Shaping a minibinder for a DUF3846 protein

A loop tyrosine stands out on our target, a DUF3846 domain-containing protein from Mycobacteriales, because it offers a partner both an aromatic ring and a backbone to pair with. The site also includes an acidic loop carrying a methionine, short strands and a terminal helix.

The target sequence is: MITKTAHVFPQTGTDDTTARPDATSADVGQALRIGVDGSIDTIDLTRAQDGSYGTAICEAIGCRRYTITDVDAQTDMWIDDEGMPDLGDVEMVTATLNPLATLLLAEHREIYQPYFGVALFTGRDGERTTGLDAAHVMRLRTAAEAIASRPAHLEAFRQRVIAAVTRRA

Our starting binder, 66 residues long, is: MAYFRRGKAGDFYKISLSPENYFYVSPALLDKVVKLLKRRGIPFEVEKVKLKEGERVPFPNLSAIF

Folding the sequences together gives this model.
């Protein structure tokens, strides 16, 4: 019998002709997660049985429904579609704004809004969602870390958003 | 410009500030955006629209708000 062979050390097992799925299989891809607190994490996403990363992405972001925006031709940003707070609630705007993710996106394209909640960056190939390869992760992480190294810039951006949502006319 | 590239077809709201300045928001964003436009005194119109499965559309240009 042809078995899936990835032999993992010292399991028990009988004659070990049965393999576990490879952790680097097409079902697993890397993504970069940026929290509202400025955290930057490389995480693994696993495709569900329908071939979609959607469940894993909602879990990584902590949302019920994601929305996606283009970063560039090879990169998508995913965010909670319901994550924008009541914009009259300045405390909630302050608590949920993601300035690091917003400014990272702005390095790649023109943006017309700030973003709120946890953000997740993935690769793409046309309409297909892919993981980020290691070089791509490092490019995004390096750019995010450079922005994070400028706390006055992040704070100025927060203050601009707050001023915008409190402005009357 | 933001794009909504994945998800099923569904209802959205087109918010028009002028014939040349309009954008689309999901139902979850509608009340939040409308509240801010009203507070700013920015006139607008809202129209419910359907987007097709997988349709790539301009999503929102909120520069007038932010």
């Amino acid at each position: 019998m042809i078995t899936k062979t990835a032999h993992v050390f010292p399991q028990t097992g009988t004659d070990d002709t049965t393999a576990r799925p490879d952790a680097t299989s097409a079902d697993v891809g890397q993504a970069l997660r940026i929290g509202v607190d400025g955290s930057i994490d490389t995480i693994d996403l696993t495709r569900a049985q329908d071939g979609s990363y959607g469940t894993a992405i909602c879990e990584a972001i902590g949302c019920r429904r994601y929305t996606i925006t283009d970063v560039d031709a090879q990169t998508d940003m995913w965010i909670d579609d319901e994550g924008m707070p009541d914009l009259g609630d300045v405390e909630m705007v302050t608590a949920t704004l993601n300035p690091l993710a917003t400014l990272l996106l702005a390095e790649h394209r023109e943006i017309y809004q700030p973003y709120f909640g946890v953000a997740l960056f993935t690769g793409r190939d046309g309409e297909r969602t892919t993981g980020l390869d290691a070089a791509h992760v490092m490019r995004l992480r390096t750019a995010a870390e450079a922005i994070a190294s400028r706390p006055a810039h992040l704070e100025a951006f927060r203050q601009r958003v707050i001023a915008a949502v409190t402005r009357r006319a | 410009m933001a794009y909504f590239r994945r998800g099923k077809a569904g209802d959205f709201y087109k918010i028009s500030l002028s014939p040349e300045n309009y954008f689309y928001v999901s139902p979850a964003l509608l009340d939040k955006v409308v509240k801010l436009l009203k507070r700013r005194g920015i006139p607008f119109e809202v129209e419910k629209v359907k987007l097709k499965e997988g349709e790539r559309v301009p999503f929102p240009n909120l520069s007038a708000i932010f």

That tyrosine is the target's Y112. Each candidate makes one change to the current lead, the best design so far, beginning with the starting binder. Every structure and every effect on binding here comes from a computer model's assessment of the interface, and none is measured.

What happens with K to E at position 35, where the binder's helix forms a salt bridge with the target's D86? The candidate is predicted to bind worse, and its placement is uncertain. Turning an attraction into a repulsion is the likely cause.

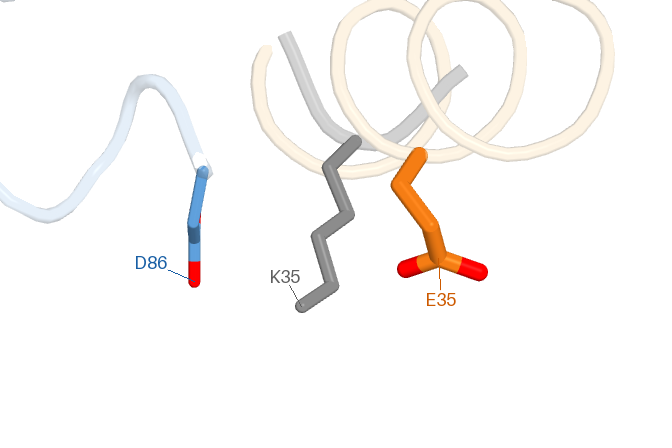
K to E at position 35, with the old side chain gray, the new one orange and target D86 blue. In every panel, a dashed line is a polar contact in that particular model; only those that persist from model to model count as bonds in the text.

How about G to K at position 41, a loop glycine with no consistent target contact? It ranks about the same, so we keep the glycine. The lysine and the binder's R40 both reach the target's A169, apparently adding little.

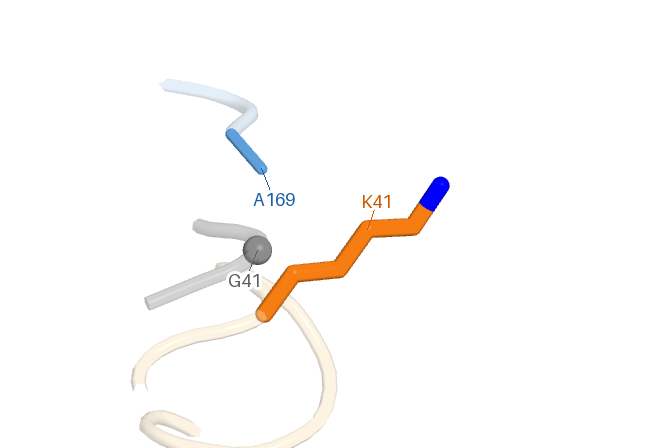
G to K at position 41, with target A169.

At the binder's tip, M1 has no steady partner, so what does M to R at position 1 do? Predicted binding is essentially unchanged, and the current lead stays. The arginine only grazes the target's D72, while contacts gained and lost elsewhere bring no net benefit.

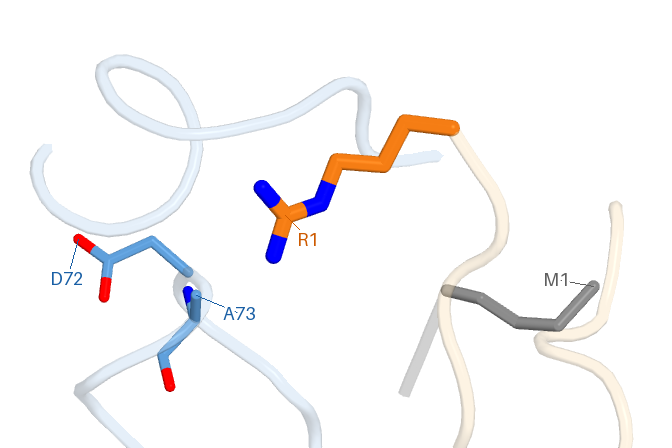
M to R at position 1, with target D72 and A73 and the old binder overlaid on the new pose.

The binder's loop residue L62 pairs its backbone with the target's Y112 and rests against Q113. What follows from L to I at position 62? The modelled interface deteriorates, and no reliable pose emerges. Isoleucine branches closer to the backbone, which may disturb that pairing.

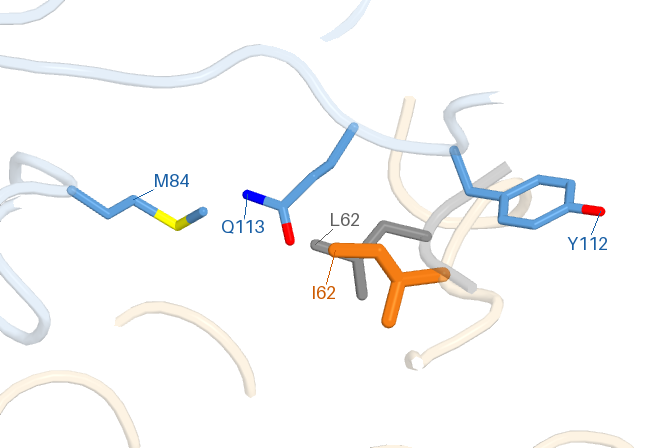
L to I at position 62, with target M84, Y112 and Q113.

On the binder's helix, K32 lies against the target's M84 and P85 and hydrogen bonds to the M84 backbone. What would you expect from K to F at position 32? It ranks far worse and cannot be placed with confidence. A rigid ring probably fits poorly where a flexible chain follows the target's loop.

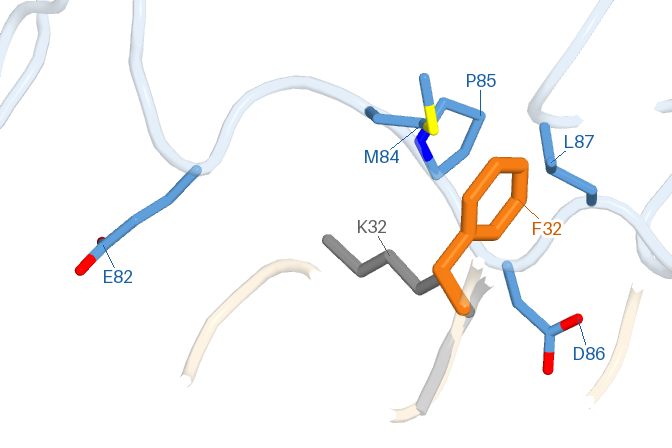
K to F at position 32, overlaid on the earlier pose, with target M84, P85 and D86.

What about R to M at position 6, a loop arginine that touches the target's I68 and hydrogen bonds to its E127 backbone? This is predicted to bind worse, with no dependable pose. Methionine's side chain cannot donate that hydrogen bond, which may explain the loss.

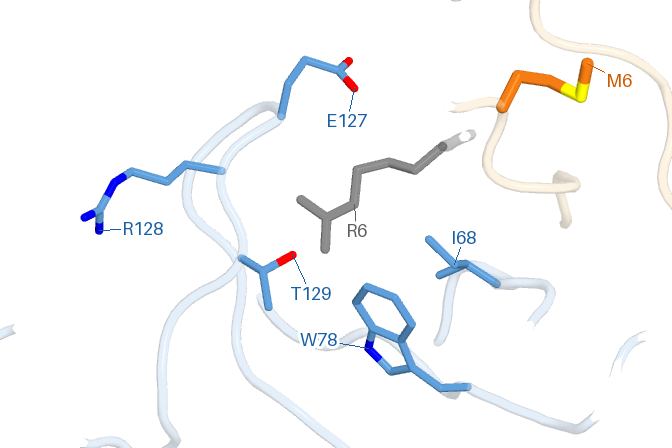
R to M at position 6, overlaid on the earlier pose, with target I68 and E127.

The binder's loop residue F59 makes no regular target contact. How does F to E at position 59 fare? It ranks far better and becomes the current lead. The glutamate hydrogen bonds to the target's T69, Q113 and Y115 and forms a salt bridge with R109, while the binder's first few residues gain contacts with T69 and Y112. This polar patch seems to welcome a hydrogen bond acceptor.

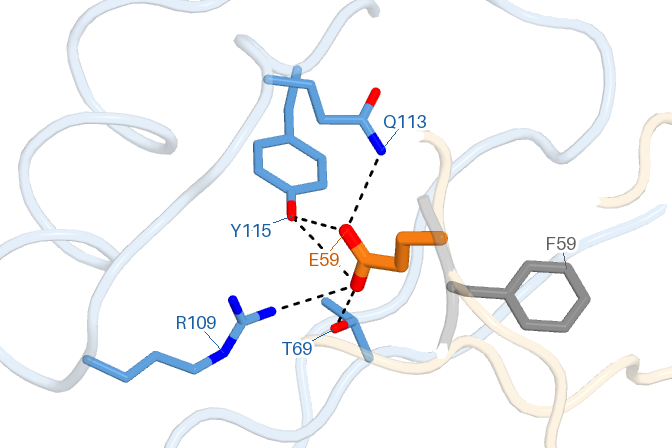
F to E at position 59, with target T69, R109, Q113 and Y115.

Within that same network, what does E to H at position 59 do? The candidate ranks worse, so glutamate stays. Histidine touches the target's T69, Q113 and Y115, but hydrogen bonds only to Y115 and makes no salt bridge. A carboxylate probably suits these donors better.

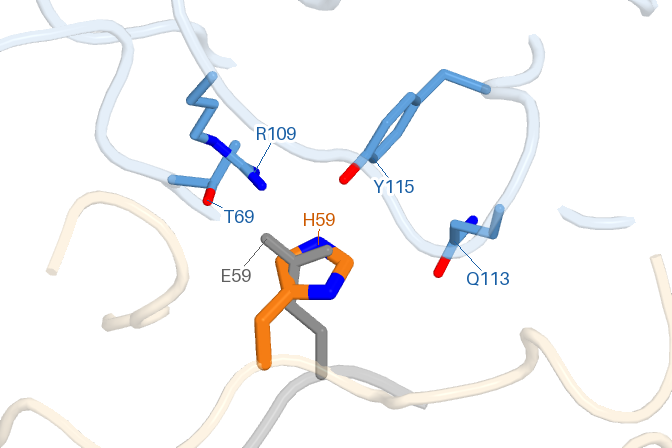
E to H at position 59, with target T69, R109, Q113 and Y115.

Next door, the binder's P60 just brushes the target's Y112 and Q113. What comes of P to I at position 60? The modelled interface improves, and we carry the change forward. Isoleucine settles against Q113, although the binder's E59 loses its hydrogen bond there. Closer packing or a freer backbone could be responsible.

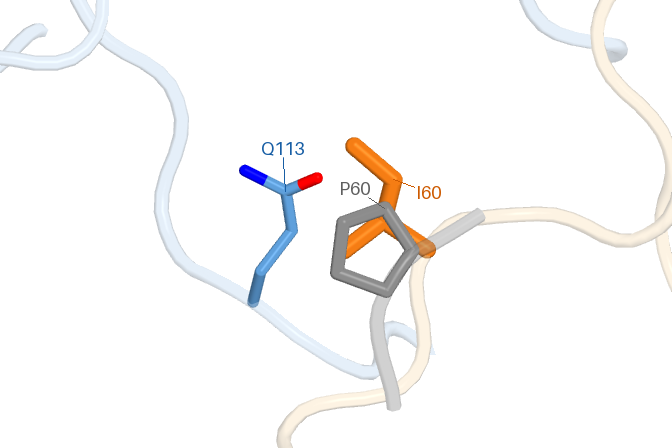
P to I at position 60, with target Q113.

The binder's loop residue K8 now lies against the target's R65 and Y66. Where does K to F at position 8 leave us? It is predicted to bind worse. The ring keeps R65 but trades Y66 for D81, an acid that plausibly makes a poor neighbor for a nonpolar group.

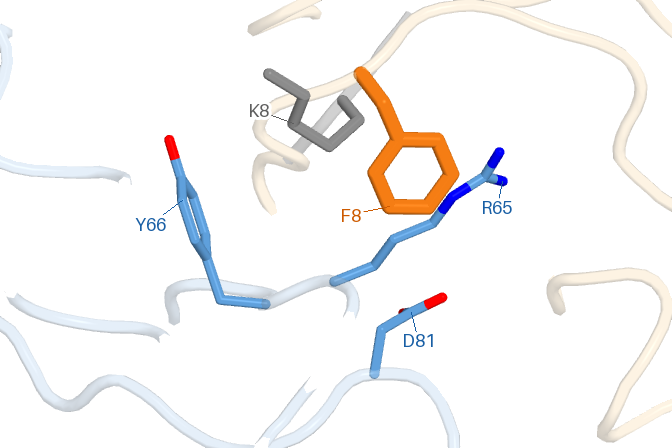
K to F at position 8, with target R65, Y66 and D81.

In the current lead, loop residue R5 touches and hydrogen bonds to the target's T67 and forms a salt bridge with D81. What if we make R to I at position 5? The candidate ranks far worse. Isoleucine only skims target residues T67, I68 and T69, and the missing polar bonds are the likely cost.

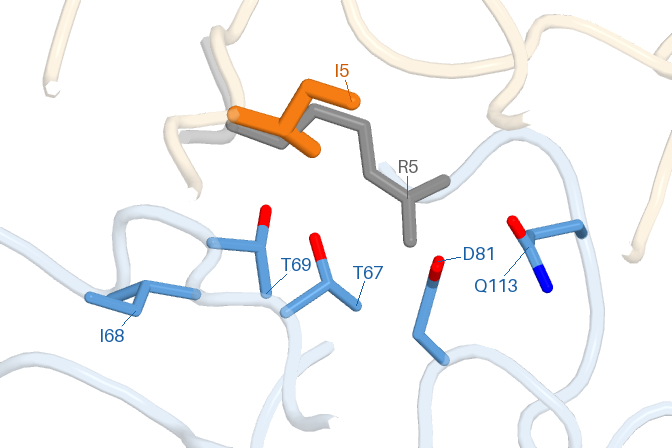
R to I at position 5, with target T67, I68, T69 and D81.

And R to V at position 5, replacing the same partner of T67 and D81? The modelled interface deteriorates sharply. Valine does sit against the target's I68 and T69, suggesting that nonpolar contact cannot replace arginine's reach and charge.

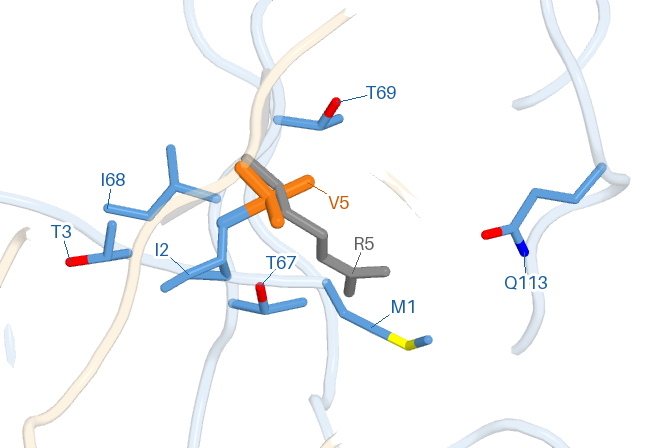
R to V at position 5, with target T67, I68 and T69.

The binder's K32 still bonds to the target's M84 backbone and now lies along M84, P85 and D86. What does K to M at position 32 bring? It ranks about level, and lysine stays. Methionine loses the hydrogen bond but contacts M84, D86 and L87, suggesting that a long, flexible chain matters more here than charge.

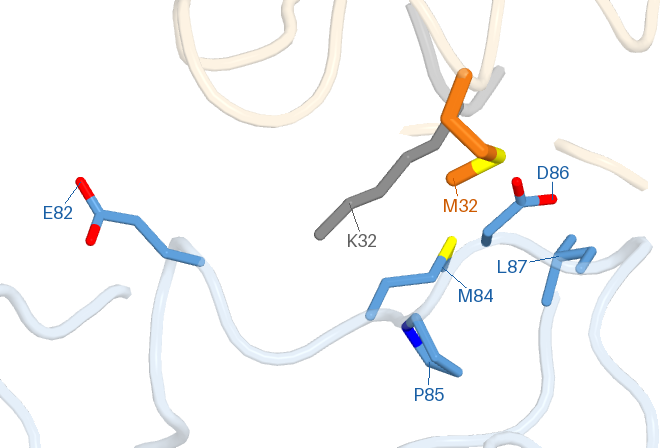
K to M at position 32, with target M84, P85, D86 and L87.

The binder's helical L29 leans on the target's E82 and M84. How does L to M at position 29 compare? It is predicted to bind far worse. Methionine touches the same residues, so the contacts do not explain the drop.

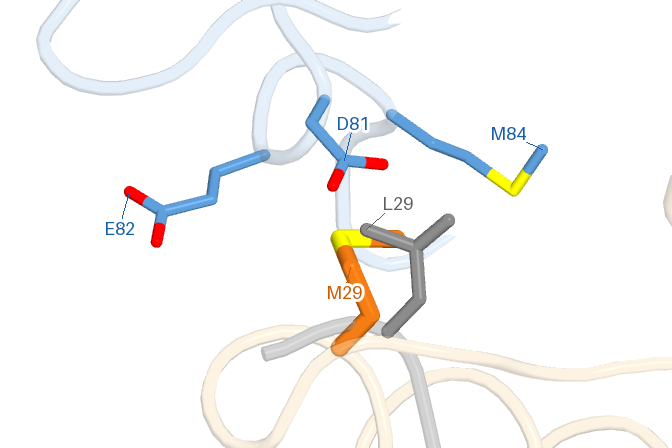
L to M at position 29, with target D81, E82 and M84.

What do you predict for E to Q at position 53, a loop residue in faint contact with the target's Y66? The ranking hardly moves, and the current lead stands. Glutamine's contact is just as faint, so this charge probably matters little.

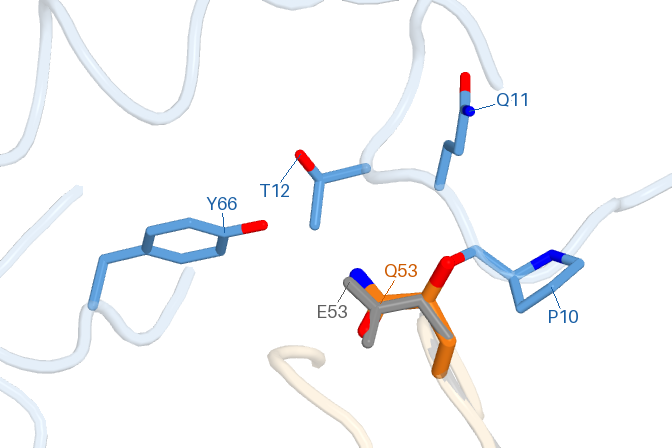
E to Q at position 53, with target Y66.

Returning to the lysine that runs along the target's M84, P85 and D86, how does K to L at position 32 do? It ranks worse. Leucine touches only D86 and makes no hydrogen bond. Being shorter and branched, it probably cannot follow the loop as lysine and methionine do.

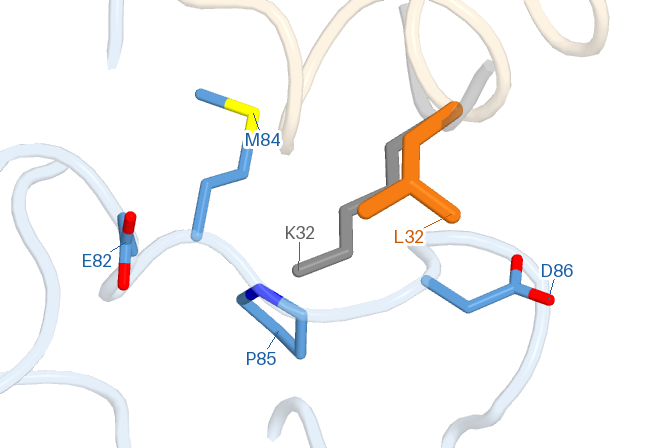
K to L at position 32, with target M84, P85 and D86.

The binder's loop residue S63 meets the target's Y112 through a hydrogen bond between their backbones. What is the effect of S to F at position 63? The candidate is predicted to bind better and becomes the current lead. The backbone bond survives, and phenylalanine nestles against the target's I111, Y112, Q113, P114 and F157. Covering this largely nonpolar patch seems to outweigh losses elsewhere, including the salt bridge from the binder's E59 to the target's R109.

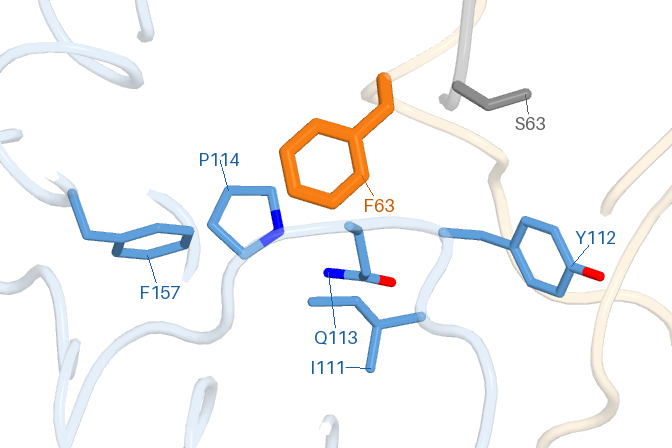
S to F at position 63, with target I111, Y112, Q113, P114 and F157.

On the binder's first strand, F12 rests against the target's R65. What happens with F to I at position 12? It ranks about the same, so phenylalanine stays. Isoleucine scarcely reaches R65, but the binder's D11 gains a backbone hydrogen bond there and its E59 regains the salt bridge, which may compensate.

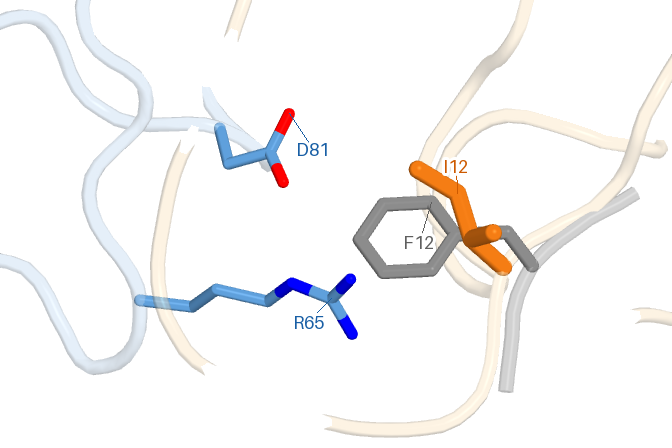
F to I at position 12, with target R65 and D81.

The best design overall carries F to E at position 59, P to I at position 60 and S to F at position 63. It ranks far better than the starting binder, and its interface is predicted with confidence.

Its sequence is: MAYFRRGKAGDFYKISLSPENYFYVSPALLDKVVKLLKRRGIPFEVEKVKLKEGERVPEINLFAIF

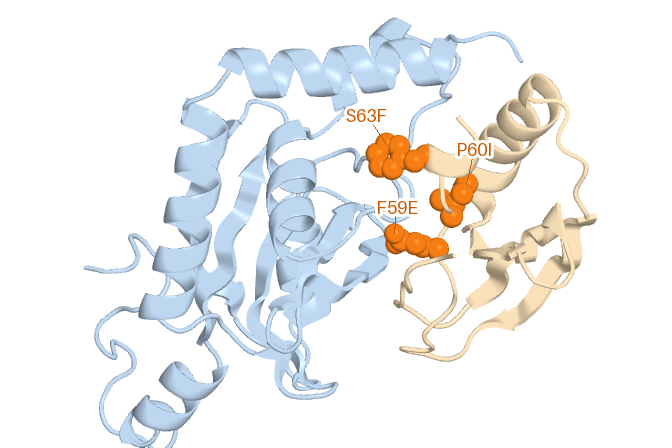
The final complex, with the target pale blue, the binder pale orange and the side chains that differ from the start as orange spheres.

So what does this target want from a binder? Around the target's Y112, the predictions favor a loop that pairs backbone to backbone, with leucine at binder position 62, a large nonpolar ring at 63 and isoleucine at 60. At 59 they favor glutamate over either ring tried, and its hydrogen bond to the target's Y115 persists in the best design. Along the target's strands they favor arginines at binder positions 5 and 6, which combine hydrogen bonds with salt bridges to nearby acids, and lysine over phenylalanine at 8. Against the target's acidic loop they favor a helix with leucine at 29, a long, unbranched side chain at 32 and a positive charge at 35.

The predictions disfavor an acid at binder position 35, nonpolar replacements at 5 and 6, and a ring or branched chain at 32. Even mild substitutions at 29 and 62 rank worse, while the changes tried at 1, 12, 41 and 53 make little predicted difference.